Side-chain substitutions in an antibody Fv designed against a DUF3617 family protein

The target is a DUF3617 family protein from Methylobacteriaceae: MLSSHGYSATITSLTGADTNSASMTGRVTREDAKEECERNSSNGEGLKPKALRACVEGTMKVEVGKSYGATADCAARSINASFGGRFMVQSDGAGSVRILDSKRQDLGGSTASGAPSIEDQFGKLCPATFERLKRKRT

The starting Fv (each chain numbered sequentially, with H: for heavy, L: for light and no prefix for the target) is: VH: QVQLQESGPGLVKPSETLSLTCAVSGYEDSGIFYFGWIRQPPGKGLEWIGSIRRSGSTYYNPSLKSRVTISVDTSKNQFSLKLSSVTAADTAVYYCAGYRLFSPMPANWGQGTLVTVSS VL: QSVLTQPPSVSAAPGQKVTISCSGSSSNYENAPISWYQQLPGTAPKRLIYDNNKRPSGIPDRFSGSKSGTSATLGITGLQTGDEADYYCGTFDVRFGVVFGGGTKLEIK

Predicted complex (target, then binder):
């Protein structure tokens, strides 16, 4: 999923998958805003209808016209992630991948690190490459 | 309009736990949806401590993570910070801040409260 | 250690224009949105710019922002004595979370 500041955005364009020039763009739709407004309710309780409408309208006022993009060189296993930064993707030898930063340090698997979102973006941009990396065993 | 008000003791002894509360009002129609804590030592720059989403998900500055707990009490519209094992280096103005949905950077700030750790 | 570098100070006369730079230390910041905050003496920070170049409601258009690659600039025109403050850039870093530059003191002479 395209992560927008830690949230999902809807992909509107994806070109060049599995090439050295893979690219995708996305936008926050009204439905994306509604889903996040509902998911982010107090203690899992839903927002009252007036509060939900206000959350969605306030979100869309800021998000309308805003574009999110990510690019990858699938052969080089590099990604320019939608929320910022260039990362490398490599096999972990055990059915998954590692995400490395510009200093070649592993981000780890924590949801707080952003690595799961980068992994998801790479899997969309480079689907065949991603599956090959996951199948690699050592 | 969203309003954020920090409260808590202004003086904490070394090795004890710094504990602050942020009272929040007016956020229902504001687009402010999650909250965090940022501190500023006197005469120095801003340091992010962490944030919490309404879902209960927390994100912490890695340099402070072992000592920090941020929590929410939705029945009181309050968010809290606990910072354990404090030293003089933890003396700072502590701000609570609000974040818009889909934005990783603070949009609104409280007035701040100075916490002094006596040496 | 700051991953965003700002000059420690800039100065200009009333009525003039000034720019304040904010440089990211790595390619990790190519897509990262930059925000700018004003901190008047003795007060809390106030957001001036978000998403590189957008102004929140109530911020006059003499404040502007731009970003190219990992470098960002805050521009202030028509300088007033009330603009004397510390200015911070900030962004989100996937490893460190919310990060701020070291701040720039604007002196009005």
């Amino acid at each position: 999923m395209l992560s927008s500041h830690g949230y999902s955005a809807t992909i509107t364009s994806l070109t060049g998958a599995d090439t050295n020039s893979a690219s995708m763009t996305g936008r926050v739709t009204r439905e994306d805003a509604k889903e996040e407004c509902e998911r982010n309710s107090s203690n899992g309780e839903g927002l009252k209808p007036k509060a939900l409408r206000a959350c969605v309208e306030g979100t869309m006022k800021v998000e309308v016209g805003k574009s999110y993009g990510a690019t990858a060189d699938c052969a080089a296993r590099s990604i320019n992630a939608s929320f910022g930064g260039r990362f490398m993707v490599q096999s972990d030898g055990a059915g998954s991948v590692r995400i490395l930063d510009s200093k070649r340090q592993d981000l780890g698997g924590s949801t707080a690190s952003g690595a799961p979102s980068i992994e998801d973006q790479f899997g969309k941009l480079c689907p065949a490459t991603f599956e090959r990396l996951k199948r690699k065993r050592t | 309009q969203v309003q954020l008000q920090e409260s808590g003791p202004g003086l904490v002894k070394p090795s004890e736990t710094l504990s602050l509360t942020c009272a929040v009002s007016g956020y229902e129609d504001s687009g402010i949806f999650y909250f965090g804590w940022i501190r500023q030592p006197p005469g120095k720059g801003l340091e992010w401590i962490g944030s919490i989403r309404r879902s209960g998900s927390t994100y912490y500055n890695p340099s402070l993570k072992s000592r920090v707990t941020i929590s929410v009490d939705t029945s009181k519209n309050q968010f809290s910070l606990k910072l354990s094992s404090v030293t003089a280096a933890d003396t700072a103005v502590y701000y609570c801040a609000g974040y818009r949905l889909f934005s990783p950077m603070p949009a609104n700030w409280g007035q701040g409260t100075l916490v002094t750790v006596s040496s | 250690q700051s991953v965003l570098t700002q000059p420690p100070s800039v100065s200009a006369a009333p009525g003039q224009k000034v720019t304040i730079s904010c440089s990211g230390s790595s390619s990790n910041y190519e897509n990262a949105p930059i925000s700018w905050y004003q901190q008047l003496p003795g007060t809390a920070p106030k957001r001036l710019i978000y998403d590189n170049n957008k102004r929140p409601s109530g911020i006059p258009d003499r404040f502007s922002g731009s970003k190219s690659g990992t470098s960002a600039t805050l521009g202030i025109t028509g300088l007033q004595t009330g603009d004397e403050a510390d200015y911070y850039c900030g962004t989100f870093d996937v490893r460190f979370g919310v990060v701020f530059g070291g701040g720039t003191k604007l002196e009005i002479k």

All structures and binding effects described here are computed predictions, not experimental observations.

1. H:L101R replaces a CDR-H3 leucine that rests against the target's Tyr7, Glu36 and Cys37. The variant ranks far lower than the starting design, which remains the running best. The model finds no reliable binding pose, possibly because a long, charged arginine cannot fit where leucine does, even with Glu36 nearby.

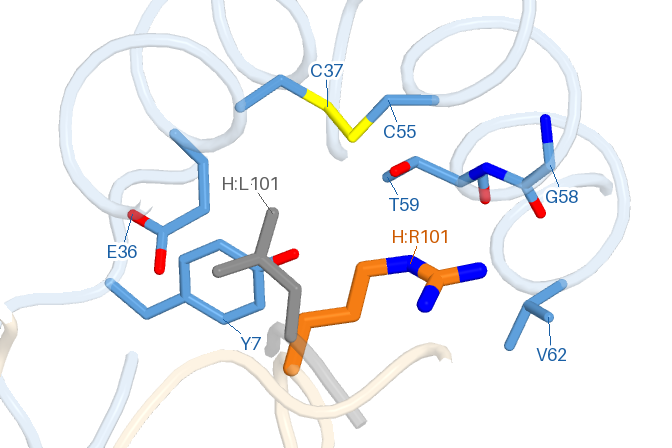
H:L101R near Tyr7, Glu36 and Cys37, with the old side chain in gray, the new one in orange and target residues in blue. The close-ups each come from a single predicted structure, whose polar contacts are dashed; a bond that most other predictions lack is treated as absent in the text.

2. L:V94A trims a CDR-L3 valine that touches Phe83, Phe87 and Leu107. The variant is predicted to bind more tightly and becomes the running best. Alanine keeps only Phe87 of these and forms a backbone hydrogen bond with Gly114, while H:Arg54 loses contact with Ser42. A smaller side chain may let the loop settle more comfortably against this hydrophobic patch.

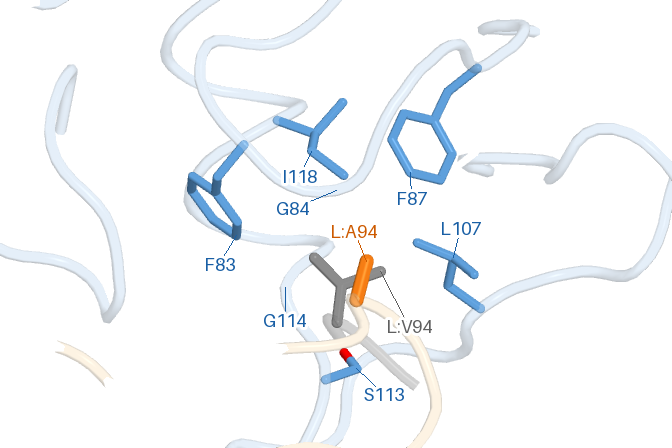
L:V94A with Phe83, Phe87, Leu107 and Gly114.

3. H:G31S alters a CDR-H1 glycine that grazes Cys55, and L:V98T alters a CDR-L3 valine with no persistent target contact. Together they are expected to help, and both are carried forward. The serine meets Thr59, whereas the threonine still has no steady partner. The new contact may contribute, but neither substitution is tested alone.

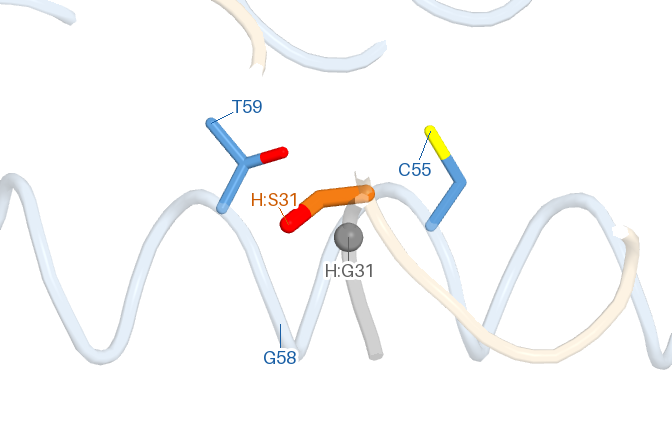
H:G31S beside Cys55, Gly58 and Thr59.

4. H:L101I changes the leucine now touching Tyr7, Glu36, Cys37 and Asn40, while L:D51S removes the CDR-L2 aspartate that forms a salt bridge with Lys66. By the model, this variant is much less likely to bind, and it is dropped. No dependable pose emerges. Isoleucine's branching next to the backbone, the lost charge pair or both could be responsible.

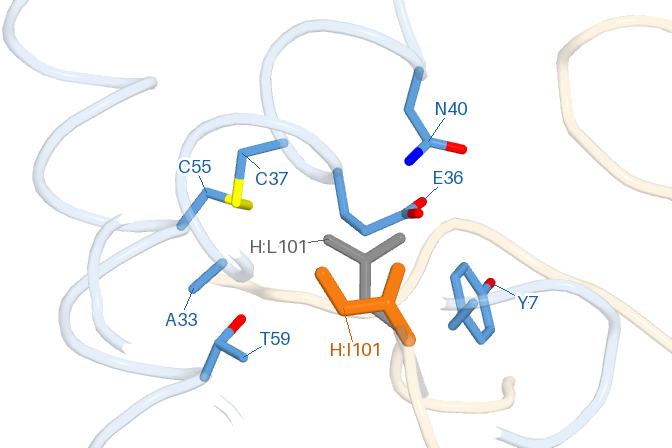
H:L101I among Tyr7, Glu36, Cys37 and Asn40.

5. L:R95K and L:G97Q both fall in CDR-L3. The arginine pairs with Asp101, hydrogen-bonds to the backbones of Gln105 and Asp106, and lies against Leu107; the glycine just brushes Ala112. The variant ranks far below the running best, and neither substitution is kept. The model cannot place it with confidence. Lysine preserves the charge but may not reproduce arginine's hydrogen bonds, and glutamine may crowd the loop; the two effects cannot be separated.

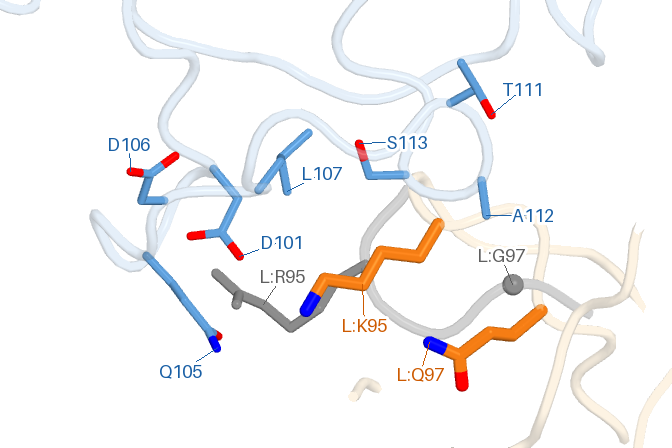
L:R95K and L:G97Q with Asp101, Gln105, Asp106, Leu107 and Ala112.

6. H:R53W is combined with H:F102P. The CDR-H2 arginine hydrogen-bonds to Asn40 and the His5 backbone, touches Tyr7 and pairs with Glu36, close to the like-charged Arg39. The CDR-H3 phenylalanine contacts Tyr7, Val28, Ala33, Glu36, Thr59 and Glu63. The pair is expected to hurt severely and is discarded. There is no trustworthy pose to inspect, but giving up both a polar network and a broad aromatic contact is a plausible cause.

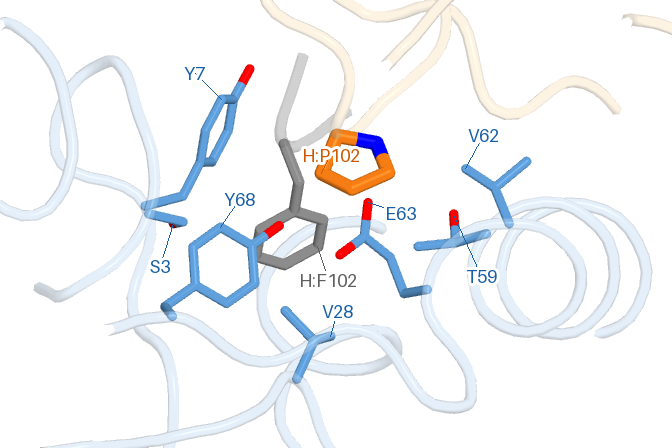
H:F102P, overlaid on the earlier design's pose, with Tyr7, Val28, Thr59 and Glu63.

7. H:R53L changes only that arginine, with its links to His5, Tyr7, Glu36 and Asn40. Binding is predicted to be weaker, so arginine stays. Leucine makes only glancing contact with Tyr7 and Asn40, suggesting that the site needs reach and hydrogen-bond donors more than relief from the charge of Arg39.

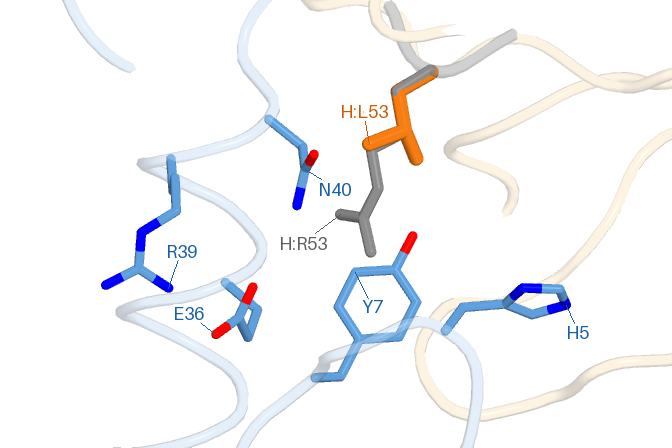
H:R53L with His5, Tyr7, Glu36, Arg39 and Asn40.

8. L:F92M replaces a CDR-L3 phenylalanine lying against Phe83. The variant ranks about level with the running best and is not adopted. Methionine retains Phe83 and also reaches Ser4 and His5, so a flexible hydrophobic chain seems able to stand in for the ring without improving on it.

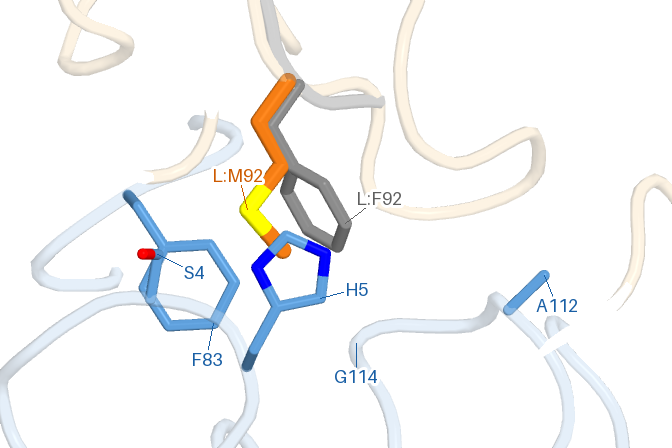
L:F92M near Ser4, His5 and Phe83.

9. H:F33L exchanges a CDR-H1 phenylalanine that currently touches Leu47 and Cys55. The model rates this variant more likely to bind, making it the running best. Leucine sits against Cys37, Asn40 and Ser41 instead, and new backbone hydrogen bonds join H:Ser55 to Asn40 and L:Ser27 to Arg86. The salt bridge from H:Arg53 to Glu36 disappears, as do contacts of H:Arg100 with Val62 and H:Phe102 with Ala33. The smaller residue probably allows a reseating that outweighs these losses.

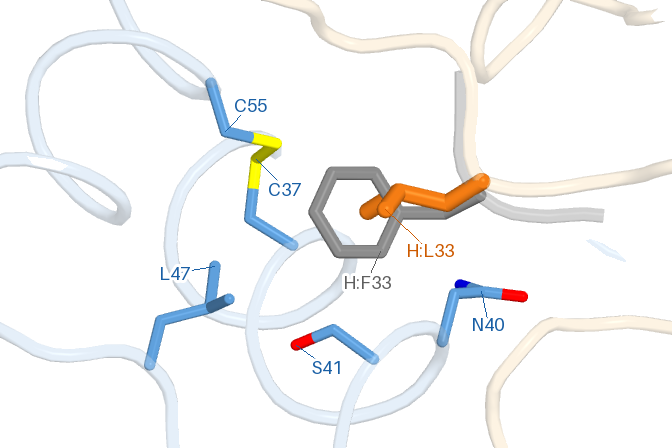
H:F33L among Cys37, Asn40, Ser41, Leu47 and Cys55.

10. L:G97Y puts an aromatic ring on the CDR-L3 glycine that skims Ala112. The variant is predicted to bind much more weakly, and glycine is retained. Tyrosine finds no lasting partner. Some contacts appear elsewhere, including the Glu36 salt bridge, but H:Ser31 loses Cys55, H:Leu33 loses Cys37 and H:Leu101 loses Tyr7. Bulk here may distort the loop and shift the heavy chain on the target.

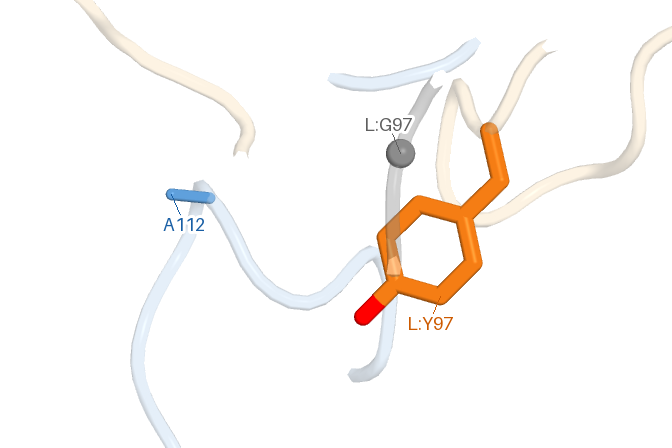
L:G97Y with Ala112.

11. H:S31K lengthens the CDR-H1 serine nestled against Cys55, Gly58 and Thr59. This substitution is expected to hurt and is set aside. Lysine touches only Gly58, H:Leu33 parts from Cys37 and Ser41, and H:Arg53 loses its hydrogen bond to Asn40. The helix surface probably lies too close to accommodate a long, charged chain.

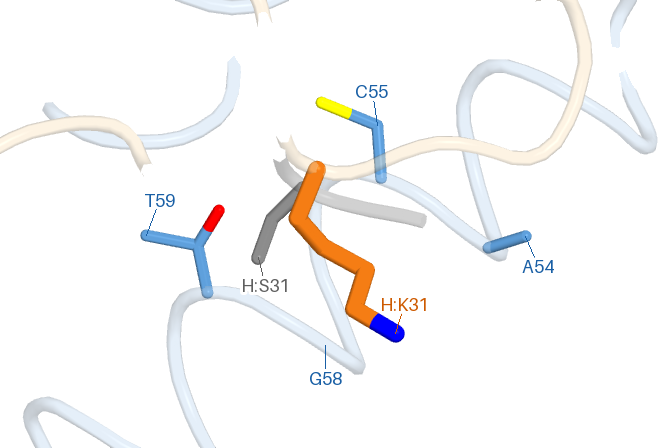
H:S31K beside Ala54, Cys55, Gly58 and Thr59.

12. H:S55E replaces a CDR-H2 serine that touches Asn40 and hydrogen-bonds to the backbones of Arg39 and Asn40. The variant ranks lower, leaving the running best unchanged. Glutamate leans on Arg39 without forming a salt bridge, both hydrogen bonds vanish, and H:Leu33 again loses Cys37 and Ser41. Close backbone pairing appears to matter more here than complementary charge.

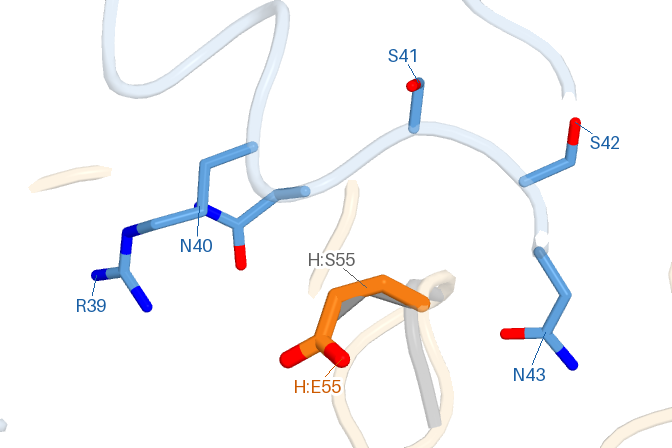
H:S55E near Arg39, Asn40 and Ser41.

13. L:A94V restores the original valine where alanine now contacts only Phe87. The reversion is less likely to bind, by the model, so alanine remains. Valine adds Phe83, Leu107, Gly114 and Ile118, including a backbone hydrogen bond with Gly114, so the local contacts do not explain the result. Elsewhere H:Arg53 moves near Arg39, which may signal a less favorable overall fit.

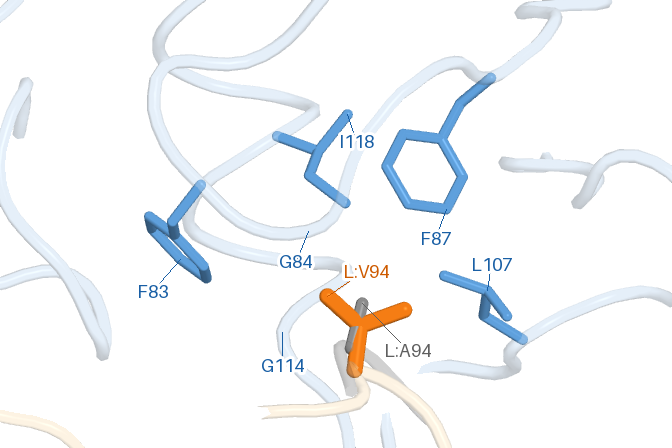
L:A94V with Phe83, Phe87, Leu107, Gly114 and Ile118.

14. L:A94F places a much larger side chain at the same alanine beside Phe87. Weaker binding is predicted, and the substitution is not kept. The phenylalanine contacts Ala81, Phe83, Gly84, Phe87, Gly114 and Ile118, but L:Ser27 no longer rests on Arg86 and H:Arg53 again approaches Arg39. As with valine, extra local contact may come at the expense of fit elsewhere.

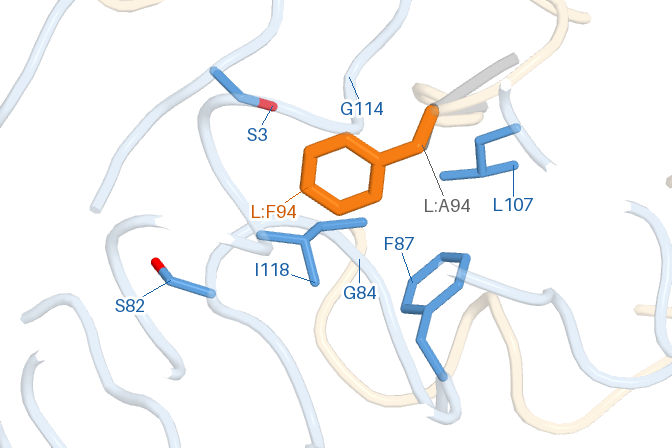
L:A94F with Gly84, Phe87, Gly114 and Ile118.

The overall best design is variant 9, which carries H:G31S, H:F33L, L:V94A and L:V98T. It ranks far higher than the starting design, and its interface is predicted with confidence.

Its sequence is: VH: QVQLQESGPGLVKPSETLSLTCAVSGYEDSSILYFGWIRQPPGKGLEWIGSIRRSGSTYYNPSLKSRVTISVDTSKNQFSLKLSSVTAADTAVYYCAGYRLFSPMPANWGQGTLVTVSS VL: QSVLTQPPSVSAAPGQKVTISCSGSSSNYENAPISWYQQLPGTAPKRLIYDNNKRPSGIPDRFSGSKSGTSATLGITGLQTGDEADYYCGTFDARFGTVFGGGTKLEIK

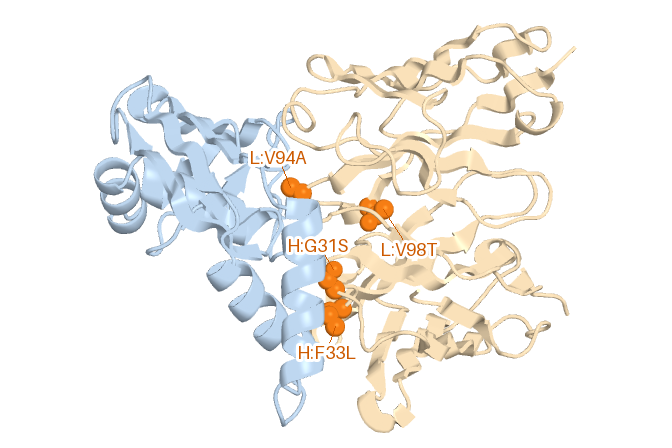
The final complex, with the target in pale blue, the binder in pale orange and side chains that differ from the start as orange spheres.

Against this target, the predictions favor a hydrophobic CDR-H3, with H:Leu101 and H:Phe102 covering the surface around Tyr7 and Glu36. Beside it, they prefer leucine to phenylalanine at H:33, a compact serine at H:31, and hydrogen bonds from H:Arg53 and H:Ser55 to the helix end around Asn40. On the light chain, they favor alanine at L:94 against Phe87 and glycine at L:97, and accept phenylalanine or methionine at L:92. L:Asp51, paired with Lys66, and L:Arg95, bonded to Gln105, look worth preserving, although they and H:Phe102 are changed only in combination with other residues. The predictions argue against long, charged replacements at H:31, H:55 and H:101, a nonpolar residue at H:53, and added bulk at L:94 or L:97, even where a larger side chain touches more of the target.